# A minibinder against thymidylate kinase

The target is thymidylate kinase from *Lactobacillus delbrueckii* subsp. *bulgaricus*.

Target sequence: MQGYFITFEGPDGAGKTTVINEVVKAIQGQCKREILVTREPGGSKIAEKIRDIILDPANTEMNAKTEALLYAASRSQHVSEIINPALKRGDLVMSDRFVDSSLAYQGQGRGLGIDEVAQINAFATGHLEPDLTIFLDLDPAQGLARIAKVRSGSEDRLEQEKLAFHEEVYRGYQKVNQAHPDRVKVVDASQDLPQVVAASVKLVKSTFPELF

Starting binder: AKVYITDPDGDIQPAVMTYVSAEDLIYDEEKDYYYYIDEDGDEYFAFGSDPGDADTYQLYKIKR

Structure prediction before any mutation:
């Protein structure tokens, strides 16, 4: 019995975490499959340790290639230990970020090249692709403003970077989304939360009508 | 359908959910996630670092 793989992508501050949780609440009573909710980087013990290295602000000397490889390594362990076994069980897997994040952040944002980072991640994941990617579309400046409102000055290493970096990441997402129109569906994340959730639920149910 | 989650320690747990006011969220800088501790000492977390812009949030209970 084949599982289904959904990823949520979008600029920082778009609301990915909250939208996933609300989508799960909205579909749980109707969904015919068990649901696994996970995140990247992380999702397993080794993957969380790698996340700790990536996010440690003391690691100021980390170059872009090392960063990209560490994200891919965390992802490889997460796919092998968590995602693939759940898909083989027939689960509906929902991940907060996946390969597209690395294409946008490292490929475009760090200037490594989207194709170069895609090749690394194809190896790392064994060519696993989502069946649906919900892109929560929000202007990067609005996203950073939302994060600042919720976090009383707390930031990780990636969020300490200037708006210009996040605008470059957004351009990276645009390129990735345009290259994958069959799996990437855009939701306007500037809407109120109930509307963003309703649009996301509609996409899930329309893409996998056999699950509902 | 049953729902389960991967928690910030890398463990899989059954999803037990609650709503938390935006004002009560605590950000863990080292782990890059939001959490809440209720009056009984039970900890709840949001997966990642991106709760969005809402007055209340759905979080998952953690057993540690």
């Amino acid at each position: 019995m084949q599982g289904y793989f959904i990823t949520f992508e979008g600029p920082d501050g778009a609301g990915k975490t909250t939208v996933i949780n609300e989508v799960v609440k909205a579909i749980q009573g109707q969904c015919k499959r068990e649901i696994l909710v996970t995140r990247e980087p992380g999702g397993s013990k080794i993957a969380e340790k790698i996340r700790d290295i990536i996010l440690d602000p003391a690691n100021t000397e980390m170059n872009a290639k090392t960063e990209a490889l560490l994200y891919a390594a965390s992802r490889s362990q997460h796919v092998s230990e968590i995602i693939n076994p759940a898909l083989k069980r027939g689960d509906l897997v929902m991940s907060d970020r996946f390969v597209d994040s690395s294409l946008a952040y490292q490929g475009q944002g760090r200037g490594l090249g989207i194709d170069e980072v895609a090749q690394i991640n194809a190896f790392a994941t064994g060519h696993l692709e989502p069946d649906l990617t919900i892109f929560l579309d929000l202007d990067p400046a609005q996203g950073l403003a939302r994060i600042a409102k919720v976090r009383s000055g707390s930031e990780d290493r990636l969020e300490q970077e200037k708006l210009a970096f996040h605008e470059e990441v957004y351009r990276g997402y645009q390129k990735v989304n345009q290259a994958h129109p069959d799996r990437v569906k855009v939701v306007d994340a500037s809407q109120d939360l109930p509307q963003v959730v309703a649009a996301s639920v509609k996409l899930v149910k329309s893409t996998f009508p056999e699950l509902f | 359908a049953k729902v389960y989650i991967t928690d910030p320690d890398g463990d899989i747990q059954p999803a037990v959910m609650t709503y938390v006011s935006a004002e009560d969220l605590i950000y863990d800088e080292e782990k890059d996630y939001y959490y809440y501790i209720d009056e009984d000492g039970d900890e709840y977390f949001a997966f990642g670092s991106d709760p969005g812009d809402a007055d209340t949030y759905q979080l998952y209970k953690i057993k540690r």

All structures and binding outcomes described here are computed predictions, not measurements.

## The helix face and the paired strand

The first mutant changes binder Tyr19 to Asp and Gly52 to Leu. Tyr19 hydrogen-bonds to and lies against target Glu22 and Lys25, while Gly52 only grazes the target. The predicted affinity trails that of the starting design, which remains the running best. Asp19 scarcely reaches Lys25, and Leu52 finds no lasting partner. Losing the ring and placing a negative charge near Glu22 may both contribute.

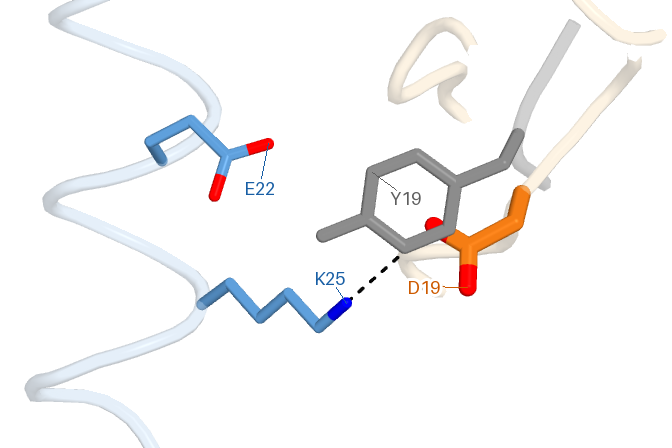
Tyr19 to Asp beside target Glu22 and Lys25, with the old side chain gray, the new one orange and target residues blue. Here and below, any dashes link polar atoms that lie close in one sampled model; only those that persist from model to model count as bonds in the text.

Binder Thr6, which pairs with the backbone of target Val37 and hydrogen-bonds to Thr38, becomes Trp. The mutation is predicted to be affinity-reducing. Trp6 keeps the pairing and reaches target Arg39 and Glu48, but the Thr38 bond disappears, as does the salt bridge from binder Asp11 to target Lys45. The added surface apparently fails to repay those losses.

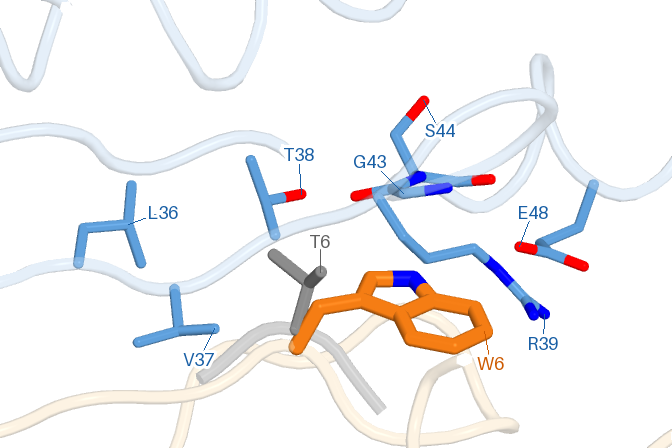
Thr6 to Trp, with target Val37, Thr38, Arg39, Gly43 and Glu48.

Next come binder Ala1 to His and Tyr33 to Ser. Ala1 bonds through its backbone to target Gln28 and touches Cys31; Tyr33 brushes target Arg39. In essence, the pair leaves predicted binding as it was, and neither is kept. His1 bonds instead to the backbone of target Cys31 and Lys32, and Ser33 has no steady contact, suggesting an even trade.

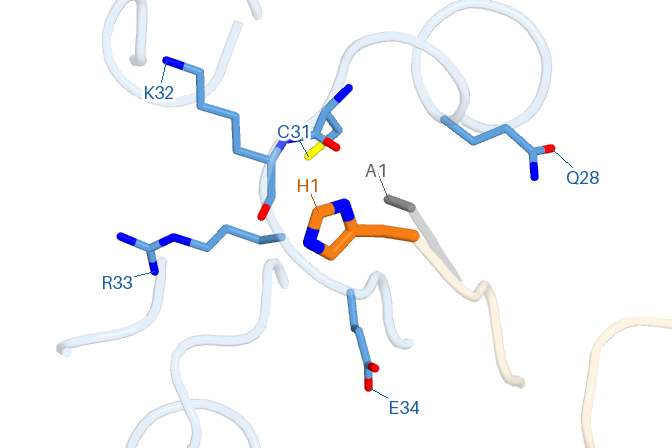
Ala1 to His, with target Gln28 and Cys31 through Glu34.

## Around target Val37 and Arg39

Binder Phe47, a loop residue resting on target Val37 and Arg39, becomes Leu. In this binder, the mutation improves predicted binding and is carried forward. Leu47 retains both neighbors and adds target Ile20 and Thr38. A branched aliphatic side chain probably fits this surface better than a flat ring.

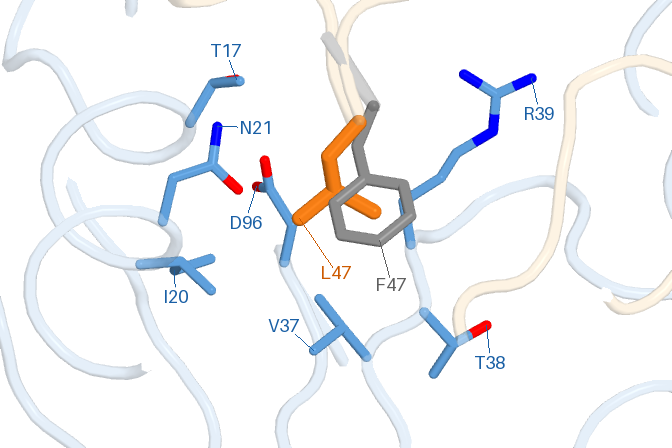
Phe47 to Leu, with target Ile20, Val37, Thr38 and Arg39.

The following mutant combines binder Tyr19 to Trp with Leu47 to Pro. Tyr19 now hydrogen-bonds to target Lys25, and Leu47 has the contacts just described. With both in place, modelled binding is weaker than for the running best. Trp19 touches Lys25 without the bond, while Pro47 meets target Thr17, Asn21 and Val37, leaving Ile20, Thr38 and Arg39. Proline may lack the reach, though either mutation could be responsible.

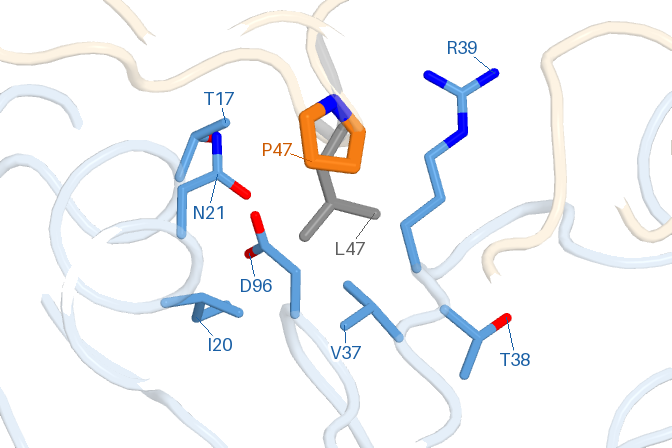
Leu47 to Pro, with target Thr17, Ile20, Asn21 and Val37 through Arg39.

Binder Lys31, at the fringe of target Arg51 and Leu55, becomes Asn, while Leu47, spanning target Ile20 and Val37 through Arg39, returns to Phe. The computed affinity falls below that of the running best. Asn31 stays peripheral, Phe47 retains only Arg39 among those partners, and binder Asp32 and Tyr34 lose polar links to target Arg151. The result is consistent with a preference for leucine at 47.

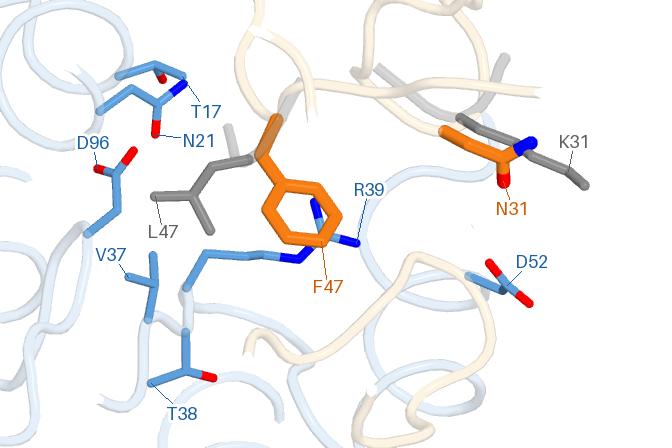
Leu47 to Phe and Lys31 to Asn, with target Thr17, Val37, Arg39 and Asp52.

Binder Tyr4 to Trp and Thr6 to Gln alter the strand that pairs with target Ile35 and Val37, where Thr6 also bonds to target Thr38. The prediction classes the pair as affinity-reducing. Those bonds survive, and Trp4 and Gln6 add hydrogen bonds to target Glu34 and Gly43, respectively. The contacts do not readily explain the decline.

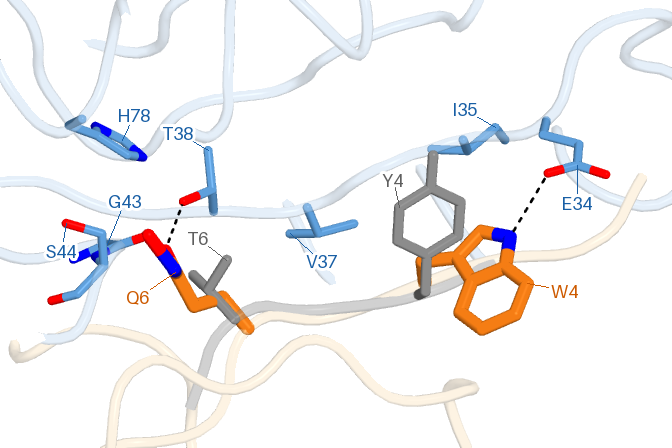
Thr6 to Gln and Tyr4 to Trp, with target Glu34, Ile35, Val37, Thr38 and Gly43.

Binder Ala46, in glancing contact with target Thr17, becomes Ser. The mutation does essentially nothing to predicted binding and is set aside. Ser46 only skims target Arg39, so its hydroxyl seems to find little to do.

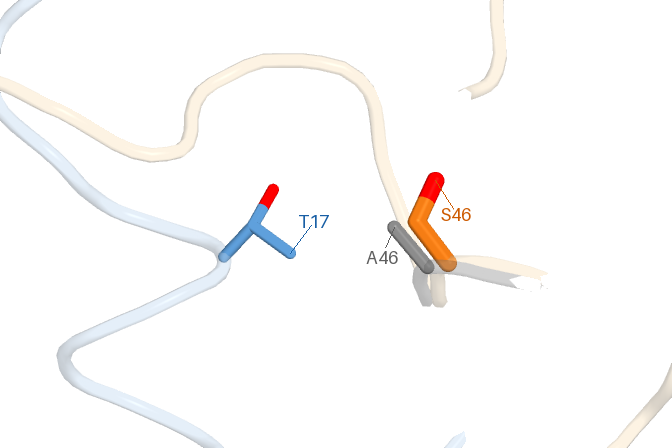
Ala46 to Ser beside target Thr17.

## The charged patches and the strand edge

Binder Gly10 to Leu accompanies Asp11 to His. Gly10 lies loosely by the target loop around Gly43, and Asp11 forms a salt bridge with target Lys45. Introduced together, they severely impair predicted binding. Leu10 settles against target Gly43 and Glu48, but His11 has no stable partner. The lost charge pair is a plausible cause, as is the loss of glycine's backbone freedom.

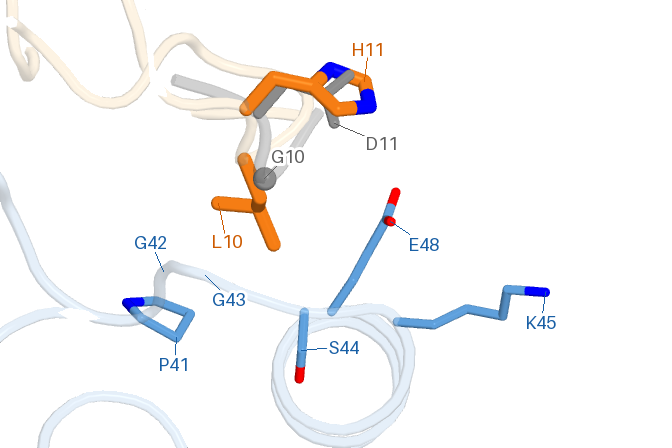
Gly10 to Leu and Asp11 to His, with target Gly43, Lys45 and Glu48.

Binder Ile5, which rests on target Val37, becomes Val, and Ala46, near target Thr17, again becomes Ser. With these in place, predicted binding is stronger than for the running best, and both are kept. Val5 still touches Val37, while Ser46 makes no consistent contact. Since Ser46 alone is neutral, the gain probably depends on Val5, perhaps because a smaller side chain lets the strands settle together.

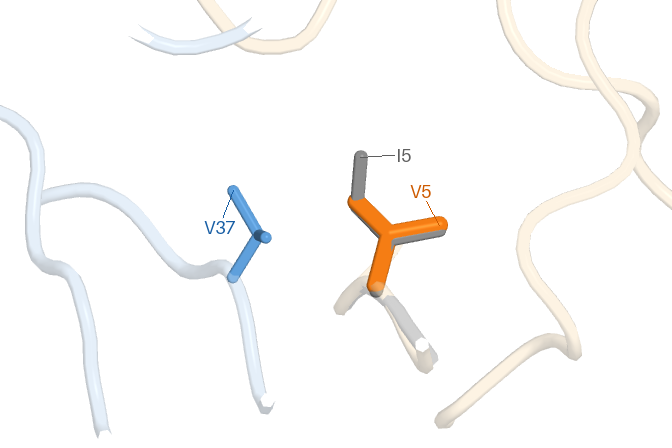
Ile5 to Val beside target Val37.

The next mutant changes binder Asp9 to Asn and Tyr27 to Asn. Asp9 grazes target Lys45 and Glu48; Tyr27 lies against target Arg151 and hydrogen-bonds to it. The expected affinity trails the running best by a wide margin. Asn9 remains marginal, Asn27 loses contact, and binder Tyr34 also gives up its bond to Arg151. The tyrosines may hold this arginine jointly, although the lost charge at 9 could matter too.

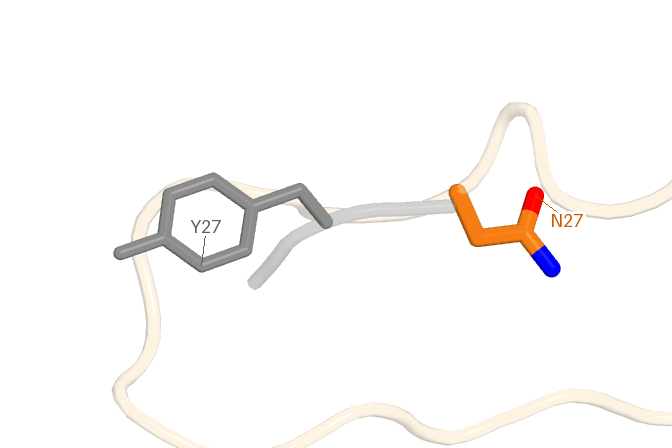
Tyr27 to Asn, with the old binder laid onto the new pose and no target residue near enough to draw.

Binder Val3, nestled among target Val24, Gln28 and Ile35, becomes Ile. The mutation is computed to be affinity-reducing. Ile3 keeps the first two neighbors but loses Ile35, suggesting that even one extra carbon disturbs the fit.

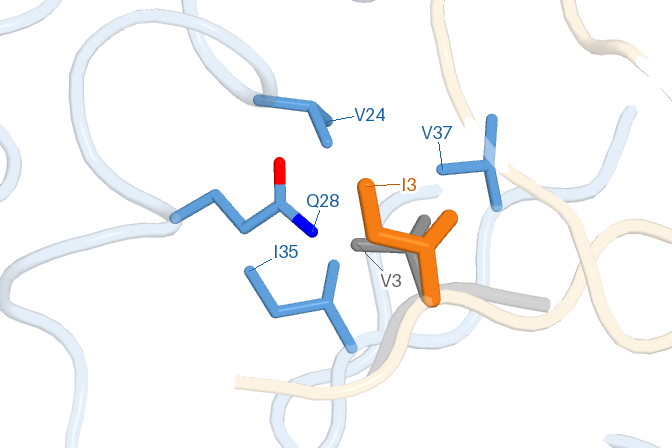
Val3 to Ile, with target Val24, Gln28, Ile35 and Val37.

Binder Tyr4 to Asn is paired with Tyr60 to Arg. Tyr4 makes backbone bonds to target Ile35 and Val37, and Tyr60 both touches and hydrogen-bonds to target Asn21. Their net effect is to reduce predicted binding sharply. These hydrogen bonds persist, but Arg60 no longer lies against Asn21, and backbone bonds from binder Lys31 and Asp32 switch from target Arg51 to Arg39. Asparagine's low strand propensity and the missing ring at 60 are both possible causes.

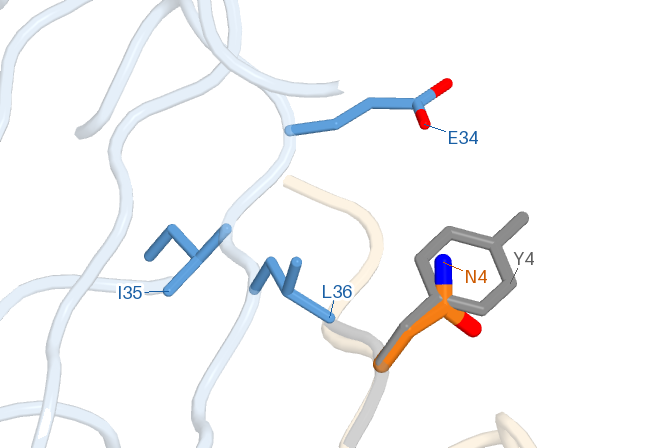
Tyr4 to Asn, with target Glu34, Ile35 and Leu36.

## The target's Gly13 loop and the adjoining helix

Binder Pro51 and Gln58 both become Leu. The Pro51 backbone bonds to target Thr18, while Gln58 contacts target Asn21 and Glu22. Introduced into this binder, the pair improves modelled binding and is carried forward. Leu51 keeps its backbone bond and adds contact with target Thr17, and Leu58 lies across target Asn21, Glu22 and Lys25. Either leucine may help by covering the aliphatic parts of these polar side chains.

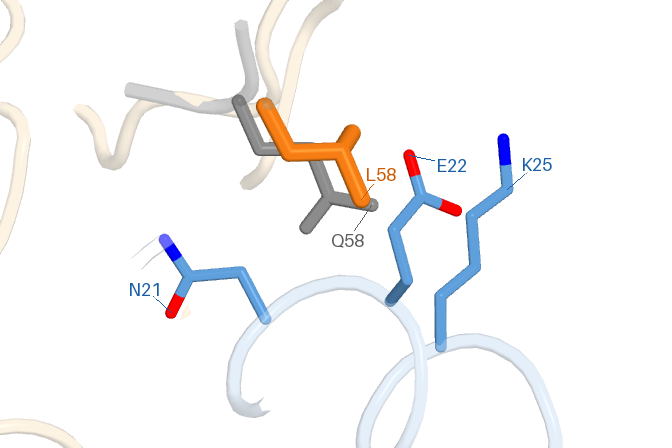
Gln58 to Leu, with target Asn21, Glu22 and Lys25.

Binder Val3, still among target Val24, Gln28 and Ile35, becomes Lys, and Gly48, just reaching target Thr17 and Asp96, becomes His. With both present, predicted binding is weaker than for the running best. Lys3 bonds to Gln28 but loses Ile35, as Ile3 does. His48 gains contacts, including a bond to target Arg51, yet binder Asp50 loses its packing against target Lys16. Either larger side chain may unsettle an existing fit.

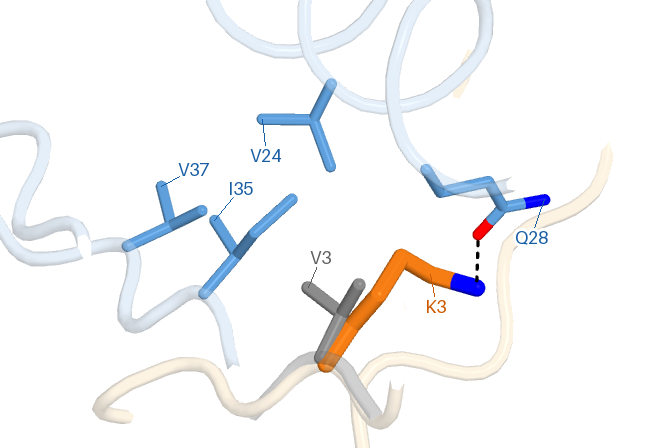
Val3 to Lys, with target Val24, Gln28, Ile35 and Val37.

Binder Ser49 and Asp50 both become Tyr. Ser49 brushes target Thr17 and Arg151; Asp50 hydrogen-bonds to the target backbone from Gly13 to Thr17 and forms a salt bridge with Lys16. The predicted affinity falls far short of the running best. Tyr49 touches target Ile147, and Tyr50 only target Thr18. A loop lined with backbone amides beside a lysine suits a small anion, which tyrosine probably cannot replace.

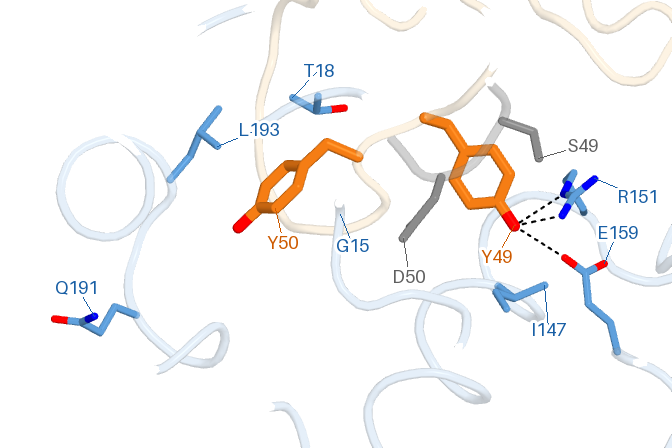
Asp50 to Tyr and Ser49 to Tyr, with target Gly15, Thr18, Ile147 and Arg151, and the old binder laid onto the new pose.

Binder Val5, against target Val37, becomes Trp, and Tyr60, against target Asn21, becomes Ser. The prediction marks this pair as affinity-reducing. Trp5 gains no partner beyond Val37, and Ser60 loses hold of Asn21. Excess bulk at 5 or insufficient reach at 60 could account for it.

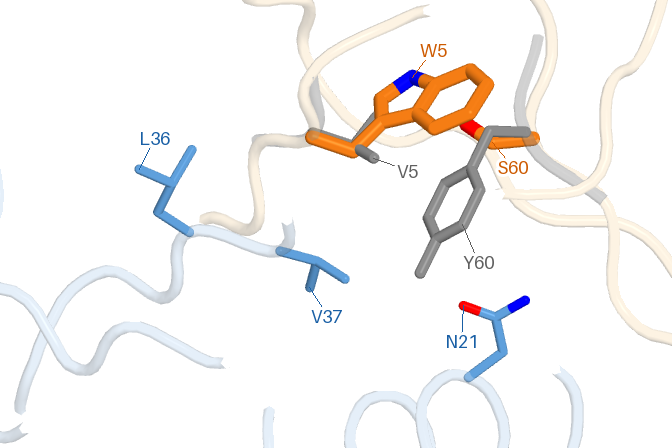
Val5 to Trp and Tyr60 to Ser, with target Asn21, Leu36 and Val37.

## The interface as a whole

The best design carries Ile5 to Val, Ala46 to Ser, Phe47 to Leu, Pro51 to Leu and Gln58 to Leu. It is predicted to bind far better than the start, with a confidently modelled interface.

Final binder: AKVYVTDPDGDIQPAVMTYVSAEDLIYDEEKDYYYYIDEDGDEYFSLGSDLGDADTYLLYKIKR

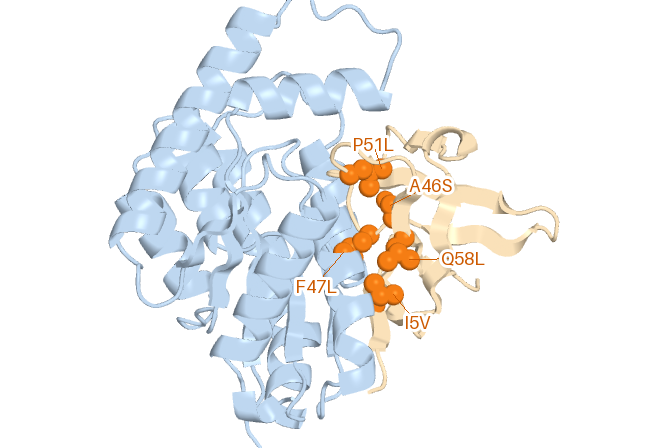
The final complex, with the target pale blue, the binder pale orange and side chains that differ from the start as orange spheres.

The predictions favor a binder strand paired with target Ile35 and Val37, bearing compact, beta-branched Val3, Val5 and Thr6 alongside Tyr4. They favor leucine at binder position 47, and at 51 and 58 when tested together.

They also favor keeping the binder's polar anchors: Asp50 in the loop at target Lys16, Asp11 opposite target Lys45, and Tyr27, Asp32 and Tyr34 around target Arg151, with binder Tyr19 and Tyr60 along the helix. This evidence comes from contacts and double mutants, so individual contributions remain uncertain. The changes they disfavor are those that remove these carboxylates and tyrosines or enlarge the paired strand's side chains, even when the substitute makes new contacts.